# Design review: a minibinder for an Arthrobacter DUF892 family protein

The target, a DUF892 family protein from Arthrobacter: MNESNIDGGTIDDNSLSAYLHSHLIAAAAGERLFEQAAKTWDGTPHGTTLSHLAAEVSADKAALHEFSDLMHLHMPAYKKPLSWISAQIGKLDPLNPLHSPDGATGQLALEGLISAVTGKSLLWKSLIILSRTDGRIDPDTVNRFLDRANEQIRELEALLLDTTPERLSTSDG

The starting binder, 78 residues long: SPVINLMRIIAYIFKQIAKRTSDPEKKKDLAFVLYIIVRVFGATSPEIARLATEGERNGDSVETFIRKLEDLAERLSQ

The predicted pose of the binder on its target:
Amino acid sequence: MNESNIDGGTIDDNSLSAYLHSHLIAAAAGERLFEQAAKTWDGTPHGTTLSHLAAEVSADKAALHEFSDLMHLHMPAYKKPLSWISAQIGKLDPLNPLHSPDGATGQLALEGLISAVTGKSLLWKSLIILSRTDGRIDPDTVNRFLDRANEQIRELEALLLDTTPERLSTSDG
Amino acid sequence: SPVINLMRIIAYIFKQIAKRTSDPEKKKDLAFVLYIIVRVFGATSPEIARLATEGERNGDSVETFIRKLEDLAERLSQ
Repeated sequence: MNESNIDGGTIDDNSLSAYLHSHLIAAAAGERLFEQAAKTWDGTPHGTTLSHLAAEVSADKAALHEFSDLMHLHMPAYKKPLSWISAQIGKLDPLNPLHSPDGATGQLALEGLISAVTGKSLLWKSLIILSRTDGRIDPDTVNRFLDRANEQIRELEALLLDTTPERLSTSDG
Repeated sequence: SPVINLMRIIAYIFKQIAKRTSDPEKKKDLAFVLYIIVRVFGATSPEIARLATEGERNGDSVETFIRKLEDLAERLSQ
């Protein structure tokens, strides 16, 4: 019966704040990775899928930020460095592994995107558990985000598997 | 493994940014963000999580940490 931990600077709120803040930072990086992937696949039959996924990942980041605000959790003052770093990622040249969808580099890049969404799904699973004892967390909302993450993983797996022969089977050089 | 592939992507990206950044304060910010990203995305690997925790504790430069991350990714992919 430690429900009184909510307002007194409780260890639970401090730990939750650190956890959400870490995921917000990671989500900003993930957002840029998906945007780069969407650029890499632009003009291909699967480009619409990656463009849609990039938009969803961006919306998920915004939702997590709004969720943190609703819980009145303190956000450390790292927004300026994160903004600057995100801008630098956007300036990367074509030697970035995500700029080449063919061969082993493209295969490994798509697997990396799956891993990134899998990490995000752990956040939603954690929040579902916390919603059982914290009324600030709407379980229907966090379950919808988990379902969306699972769909994103499925779509990425389908894209990976549908295009594996193009990258690993036949070489046109 | 997918988590190793993600670590290689992250290392590549941060290496490119570090090469184009000479400001020591910006490099410290870059290292801080990198530790967090590696800890979050590498949480399912004890080796990767330990690397991120140790890098932060030791105050490793972004260049040093990237090298350690690349070395770990190579070792774990063998």

Two binder helices cover the site. Helix 1 runs from the target's helical patch at Leu108 to Ala116, past its loop around Pro97, toward its Trp84. Helix 2 returns past target Tyr78 to the stretch from Ser22 to Ala29. All structures and effects described here come from computational prediction, not measurement.

## The ends of the helices and the target loop

The Asn5→Ser + Tyr35→Ile + Ile37→Val variant gains predicted affinity and becomes the reference, the design that subsequent variants build on and are compared with. Binder Ser5 stays against target Leu108 but, in this model, lacks the hydrogen bond to Glu111. Binder Val37 keeps target Ala29 and releases Ile25, while position 35 has no stable contact before or after. These contacts do not explain the gain, and no single substitution can be credited.

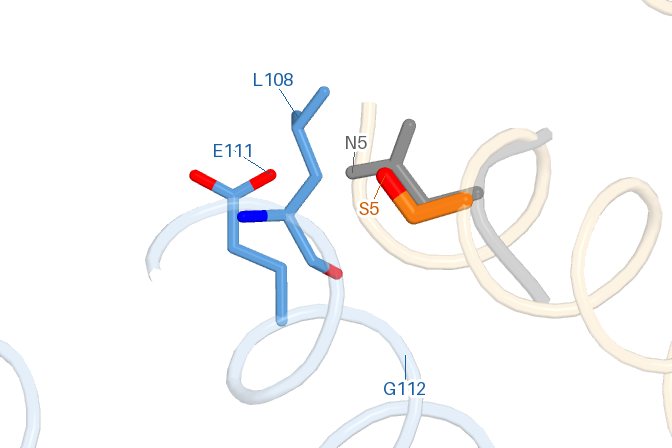
Asn5→Ser near target Leu108, Glu111 and Gly112, with the old side chain gray, the new one orange and target residues blue. Each close-up shows one of several predicted models, with close polar atoms joined by dashes; only those that persist from model to model count as bonds in the text.

When Tyr12→Val + Asp29→Trp is introduced, the modelled complex is about as tight as before, and the reference stands. Binder Val12 gives up hydrogen bonds to the backbone of target Leu95 and Asn96. Binder Trp29 keeps target Pro81 and adds Lys80 and Trp84, so opposing effects may be cancelling.

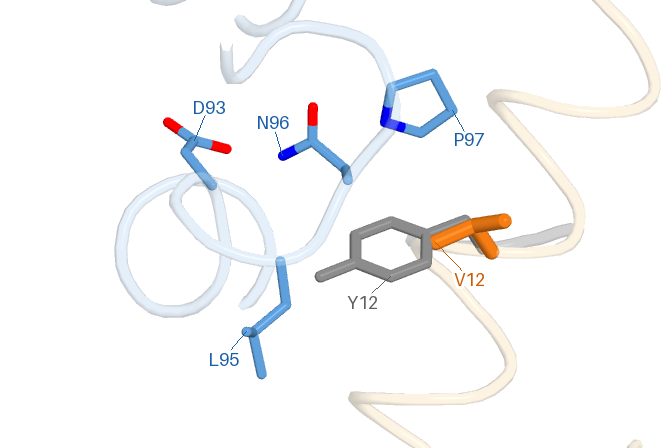
Tyr12→Val beside target Leu95, Asn96 and Pro97.

## The contact face of helix 1

Incorporating Ile17→His is predicted to reduce affinity. Binder position 17 moves from target Gln88 to Leu92, and its neighbours shift too: binder Ile13 trades target Ile89 for Pro97, and binder Phe14 trades target Ile85 for Leu92. Binder Tyr12 also loses its hydrogen bond to target Leu95, which may be part of the cost.

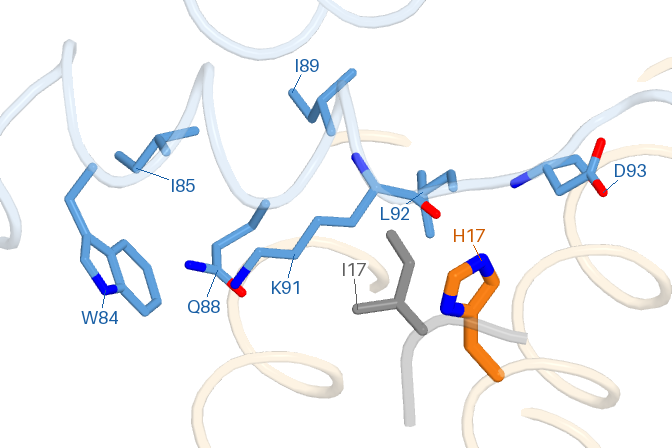
Ile17→His among target Ile85, Gln88, Ile89 and Leu92.

Computed affinity after Ile9→His + Ile13→Thr stands below that of the reference. Binder Ile9 lightly brushes target Leu33, Leu98, Ala109 and Gly112, whereas histidine finds no lasting partner. Binder Thr13 holds target Ile89 but loses Leu92. Both substitutions bring polarity to largely nonpolar surfaces, a plausible cause of the decline.

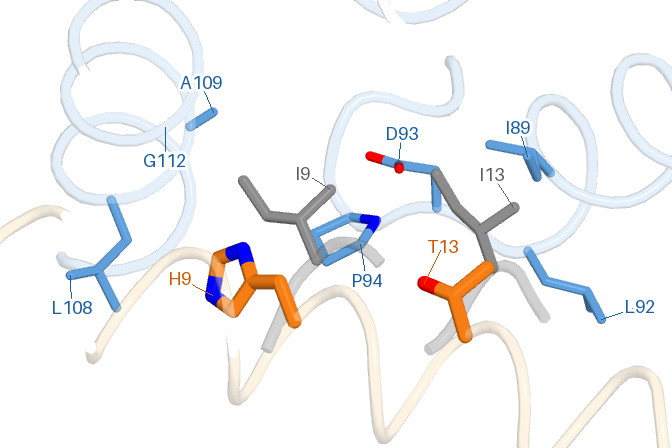
Ile9→His + Ile13→Thr with target Ile89, Leu92, Ala109 and Gly112.

The Tyr12→Arg + Gln16→Val + Ile17→Tyr variant loses a great deal of predicted affinity. Binder Arg12 retains only target Pro97, binder Val16 leaves the interface, and binder Tyr17 moves to target Leu92. Hydrophobic contacts with target Ile85 and Ile89 also disappear, suggesting a wider disturbance that cannot be assigned to one substitution.

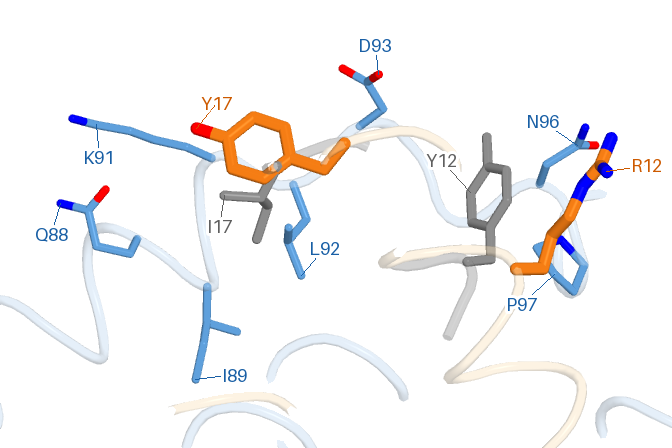
Ile17→Tyr + Tyr12→Arg with target Gln88, Leu92, Asn96 and Pro97.

When Leu6→Tyr is introduced, the modelled complex is much weaker. Binder Leu6 rests on target Gly112, Ser115 and Ala116, small residues that allow a close approach. Tyrosine reaches target Leu33 but loses Ala116, and binder Phe32 parts from target Tyr78. The larger ring probably fits this spot poorly.

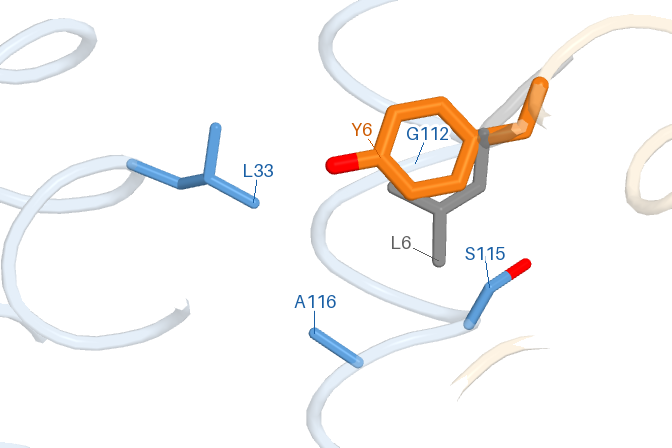
Leu6→Tyr against target Leu33, Gly112, Ser115 and Ala116.

Incorporating Tyr12→Val alone is predicted to boost affinity, and this variant becomes the reference. Valine touches only target Pro97, so the tyrosine's hydrogen bonds to the loop backbone appear dispensable; a compact nonpolar group may simply sit more easily here. The result also implies that Asp29→Trp offsets this benefit in the earlier pair, despite its added contacts.

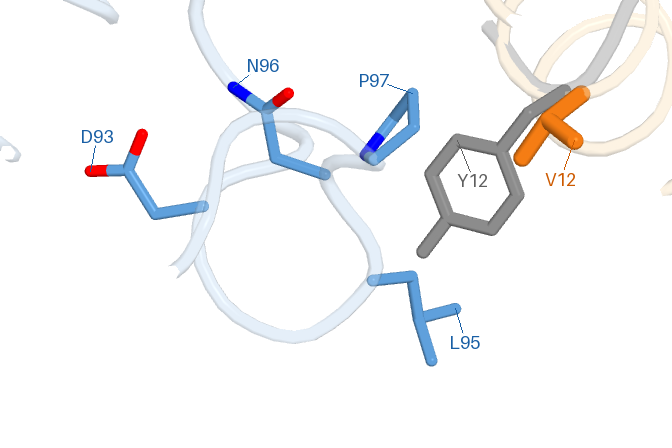
Tyr12→Val beside target Asp93, Leu95, Asn96 and Pro97.

Expected affinity after Leu6→His + Lys26→Trp falls far below that of the reference. There, binder Leu6 covers the patch around target Gly112 and binder Lys26 leans on target Trp84. The variant cannot be placed reliably on the target, so its contacts offer no explanation.

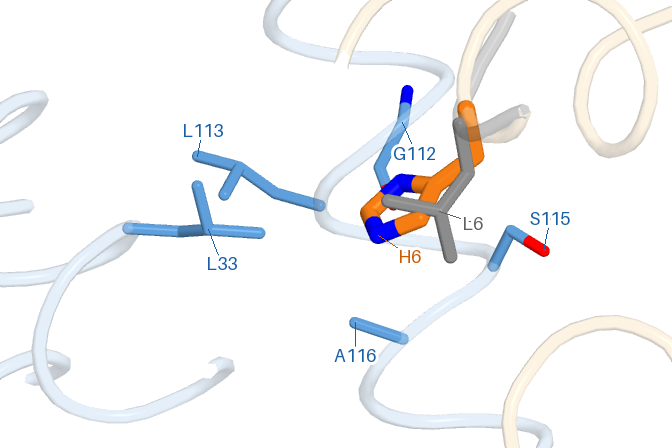
Leu6→His, overlaid on the reference pose, near target Gly112, Ser115 and Ala116.

## The adjoining patches around target Ala26 and Gly112

The Pro2→Ile + Ile36→Ser variant suffers a large loss of predicted affinity. Binder Ile2 keeps target Glu111 but loses Ser115. Binder Ser5 loses target Leu108 and the hydrogen bond to Glu111 that it makes in the current reference. Binder Ser36 gains a hydrogen bond to target Ser22, though it offers Ile25 less nonpolar surface. Either substitution could be responsible.

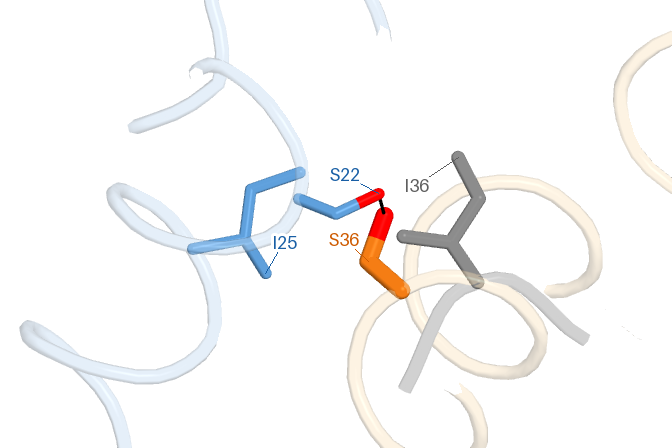
Ile36→Ser beside target Ser22 and Ile25.

With Ile9→Val, the computed complex is weaker. In this reference, binder Ile9 spans target Pro97 and Leu98, while valine reaches only Pro97. Removing one carbon seems to leave the side chain too short.

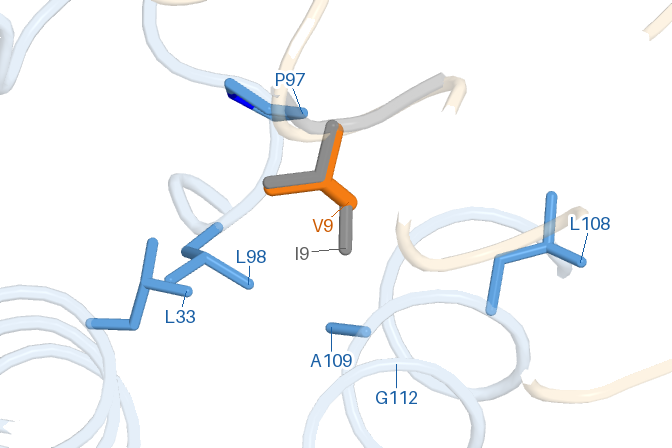
Ile9→Val near target Leu33, Pro97, Leu98 and Ala109.

Incorporating Leu6→Gln + Val40→Thr is expected to reduce affinity sharply. Binder Gln6 loses target Ala116, and binder Thr40 loses target Ser22 while keeping His23 and Ala26. Side-chain sizes change little, so the likely cost is burying polar groups without hydrogen-bond partners.

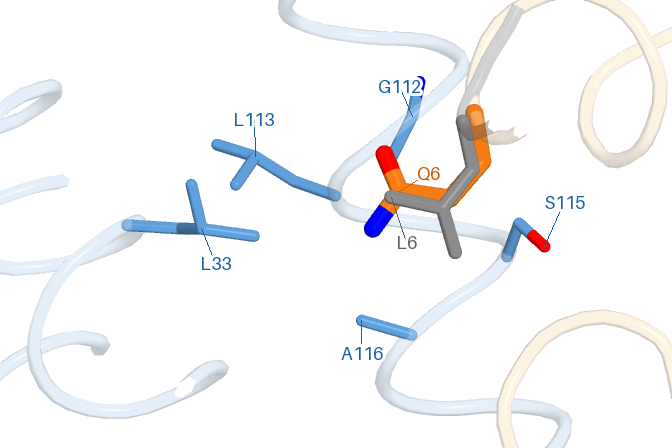
Leu6→Gln against target Gly112, Ser115 and Ala116.

Predicted affinity after Pro2→Arg + Ile9→Trp + Thr21→Trp stands far below that of the reference. Yet binder Arg2 forms a salt bridge with target Glu157, binder Trp9 reaches target Leu33, Ala109 and Leu113, and binder Trp21 adds target Gln88. Against this, position 9 leaves target Pro97 and binder Ser5 releases target Glu111. The extra bulk may unseat helix 1, although the contacts do not establish that.

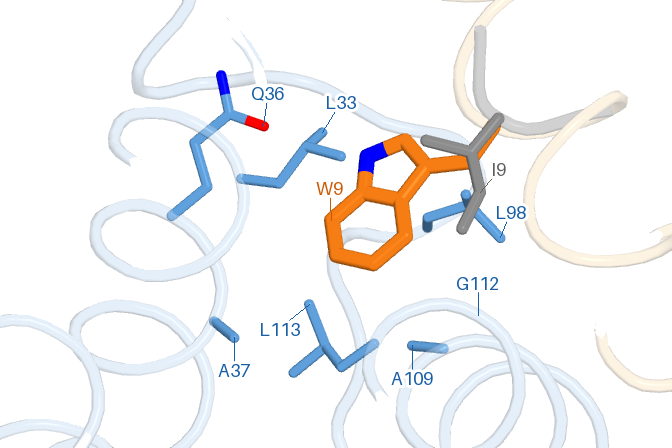
Ile9→Trp among target Leu33, Leu98, Ala109 and Leu113.

The Ile9→Phe + Lys26→Val variant loses substantial affinity in the prediction. Binder Phe9 adds target Leu33 and Ala109, but binder Val26 only grazes target Trp84, and binder Ile13 and Phe14 separate from target Ile89 and Ile85. A ring at position 9 may gain local contact at the expense of fit farther along.

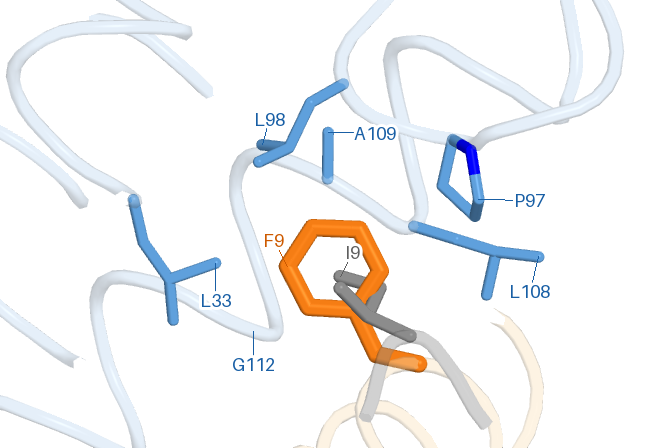
Ile9→Phe among target Leu33, Pro97, Leu98 and Ala109.

## Helix 2 and the C-terminal end of helix 1

When Arg20→Lys + Phe32→Pro + Phe41→Glu is introduced, the modelled complex is far weaker. Binder Lys20 gains a salt bridge to target Asp93, and binder Pro32 still meets target Tyr78, but proline tends to disrupt helices. Binder Glu41 loses target Ala26 and puts a charge against Ala116. Either liability could outweigh the salt bridge.

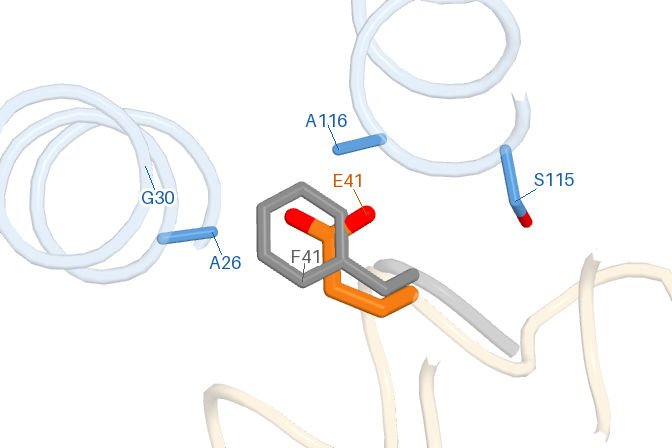
Phe41→Glu near target Ala26, Gly30, Ser115 and Ala116.

Incorporating Ile17→His + Asp60→Glu is predicted to boost affinity, and both enter the reference. Binder His17 exchanges target Gln88 and Ile89 for Lys91 and Leu92. Binder Val12, Ile13 and Phe14 gain target Asn96, Pro94 and Leu92 respectively, as helix 1 gives up target Trp84, Ile85 and Ile89. Binder position 60 has no stable target contact in either form. Since Ile17→His alone is unfavorable alongside Tyr12, Val12 may accommodate this shift better, but an indirect effect of Glu60 cannot be excluded.

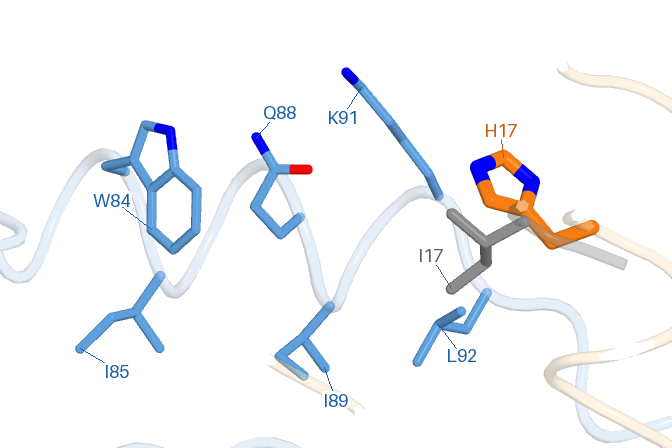
Ile17→His among target Gln88, Ile89, Lys91 and Leu92.

Computed affinity after Phe32→Leu + Ile36→Arg lies far below that of the reference. Binder Leu32 keeps target Tyr78 but loses the ring's contacts with Lys80 and Trp84. Binder Arg36 trades target Ser22 for a hydrogen bond to His21, and helix 1 loses part of its hold on the target loop. Reduced nonpolar coverage is a reasonable explanation.

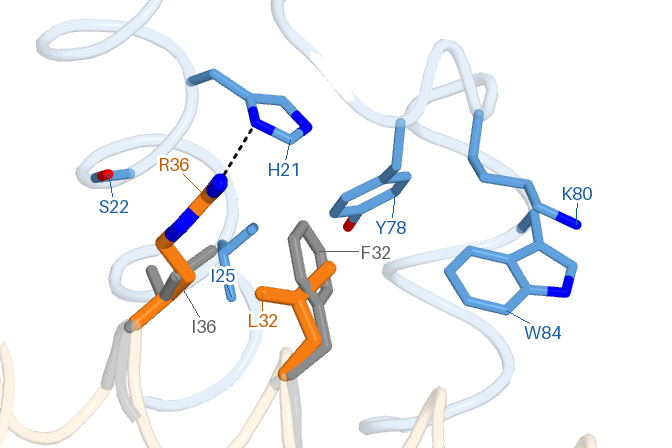
Ile36→Arg + Phe32→Leu with target His21, Ser22, Ile25, Tyr78, Lys80 and Trp84.

## The interface as a whole

The best design carries Asn5→Ser + Tyr12→Val + Ile17→His + Tyr35→Ile + Ile37→Val + Asp60→Glu. Its interface is modelled with confidence, and its predicted binding is far better than that of the starting binder.

Its sequence: SPVISLMRIIAVIFKQHAKRTSDPEKKKDLAFVLIIVVRVFGATSPEIARLATEGERNGESVETFIRKLEDLAERLSQ

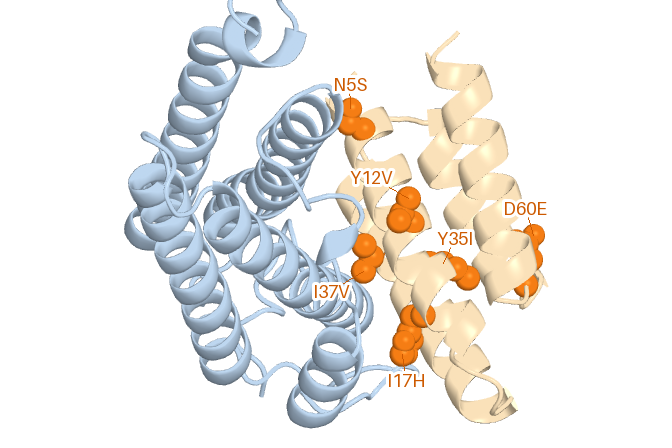
The final complex, with the target pale blue, the binder pale orange and side chains that differ from the start as orange spheres.

On helix 1, the predictions favor closely sized aliphatic side chains: leucine at binder position 6 for target Gly112, Ser115 and Ala116, isoleucine at 9 for target Pro97 and Leu98, and valine at 12 beside the target loop. Single substitutions support each choice. Binder Ile13, Phe14 and His17 gather around target Leu92, although histidine is favored only in the design that also has Val12 and Glu60.

On helix 2, the evidence comes from combined substitutions and is less specific. It favors keeping binder Phe32 against target Tyr78, Lys80 and Trp84, and nonpolar binder Ile36, Val40 and Phe41 along the target surface from Ser22 to Ala26.

The predictions disfavor variants with polar or charged groups at these nonpolar positions, aromatic rings at binder positions 6 or 9, or proline within helix 2. An added hydrogen bond, salt bridge or broader contact is not by itself a sign of better predicted binding at this site.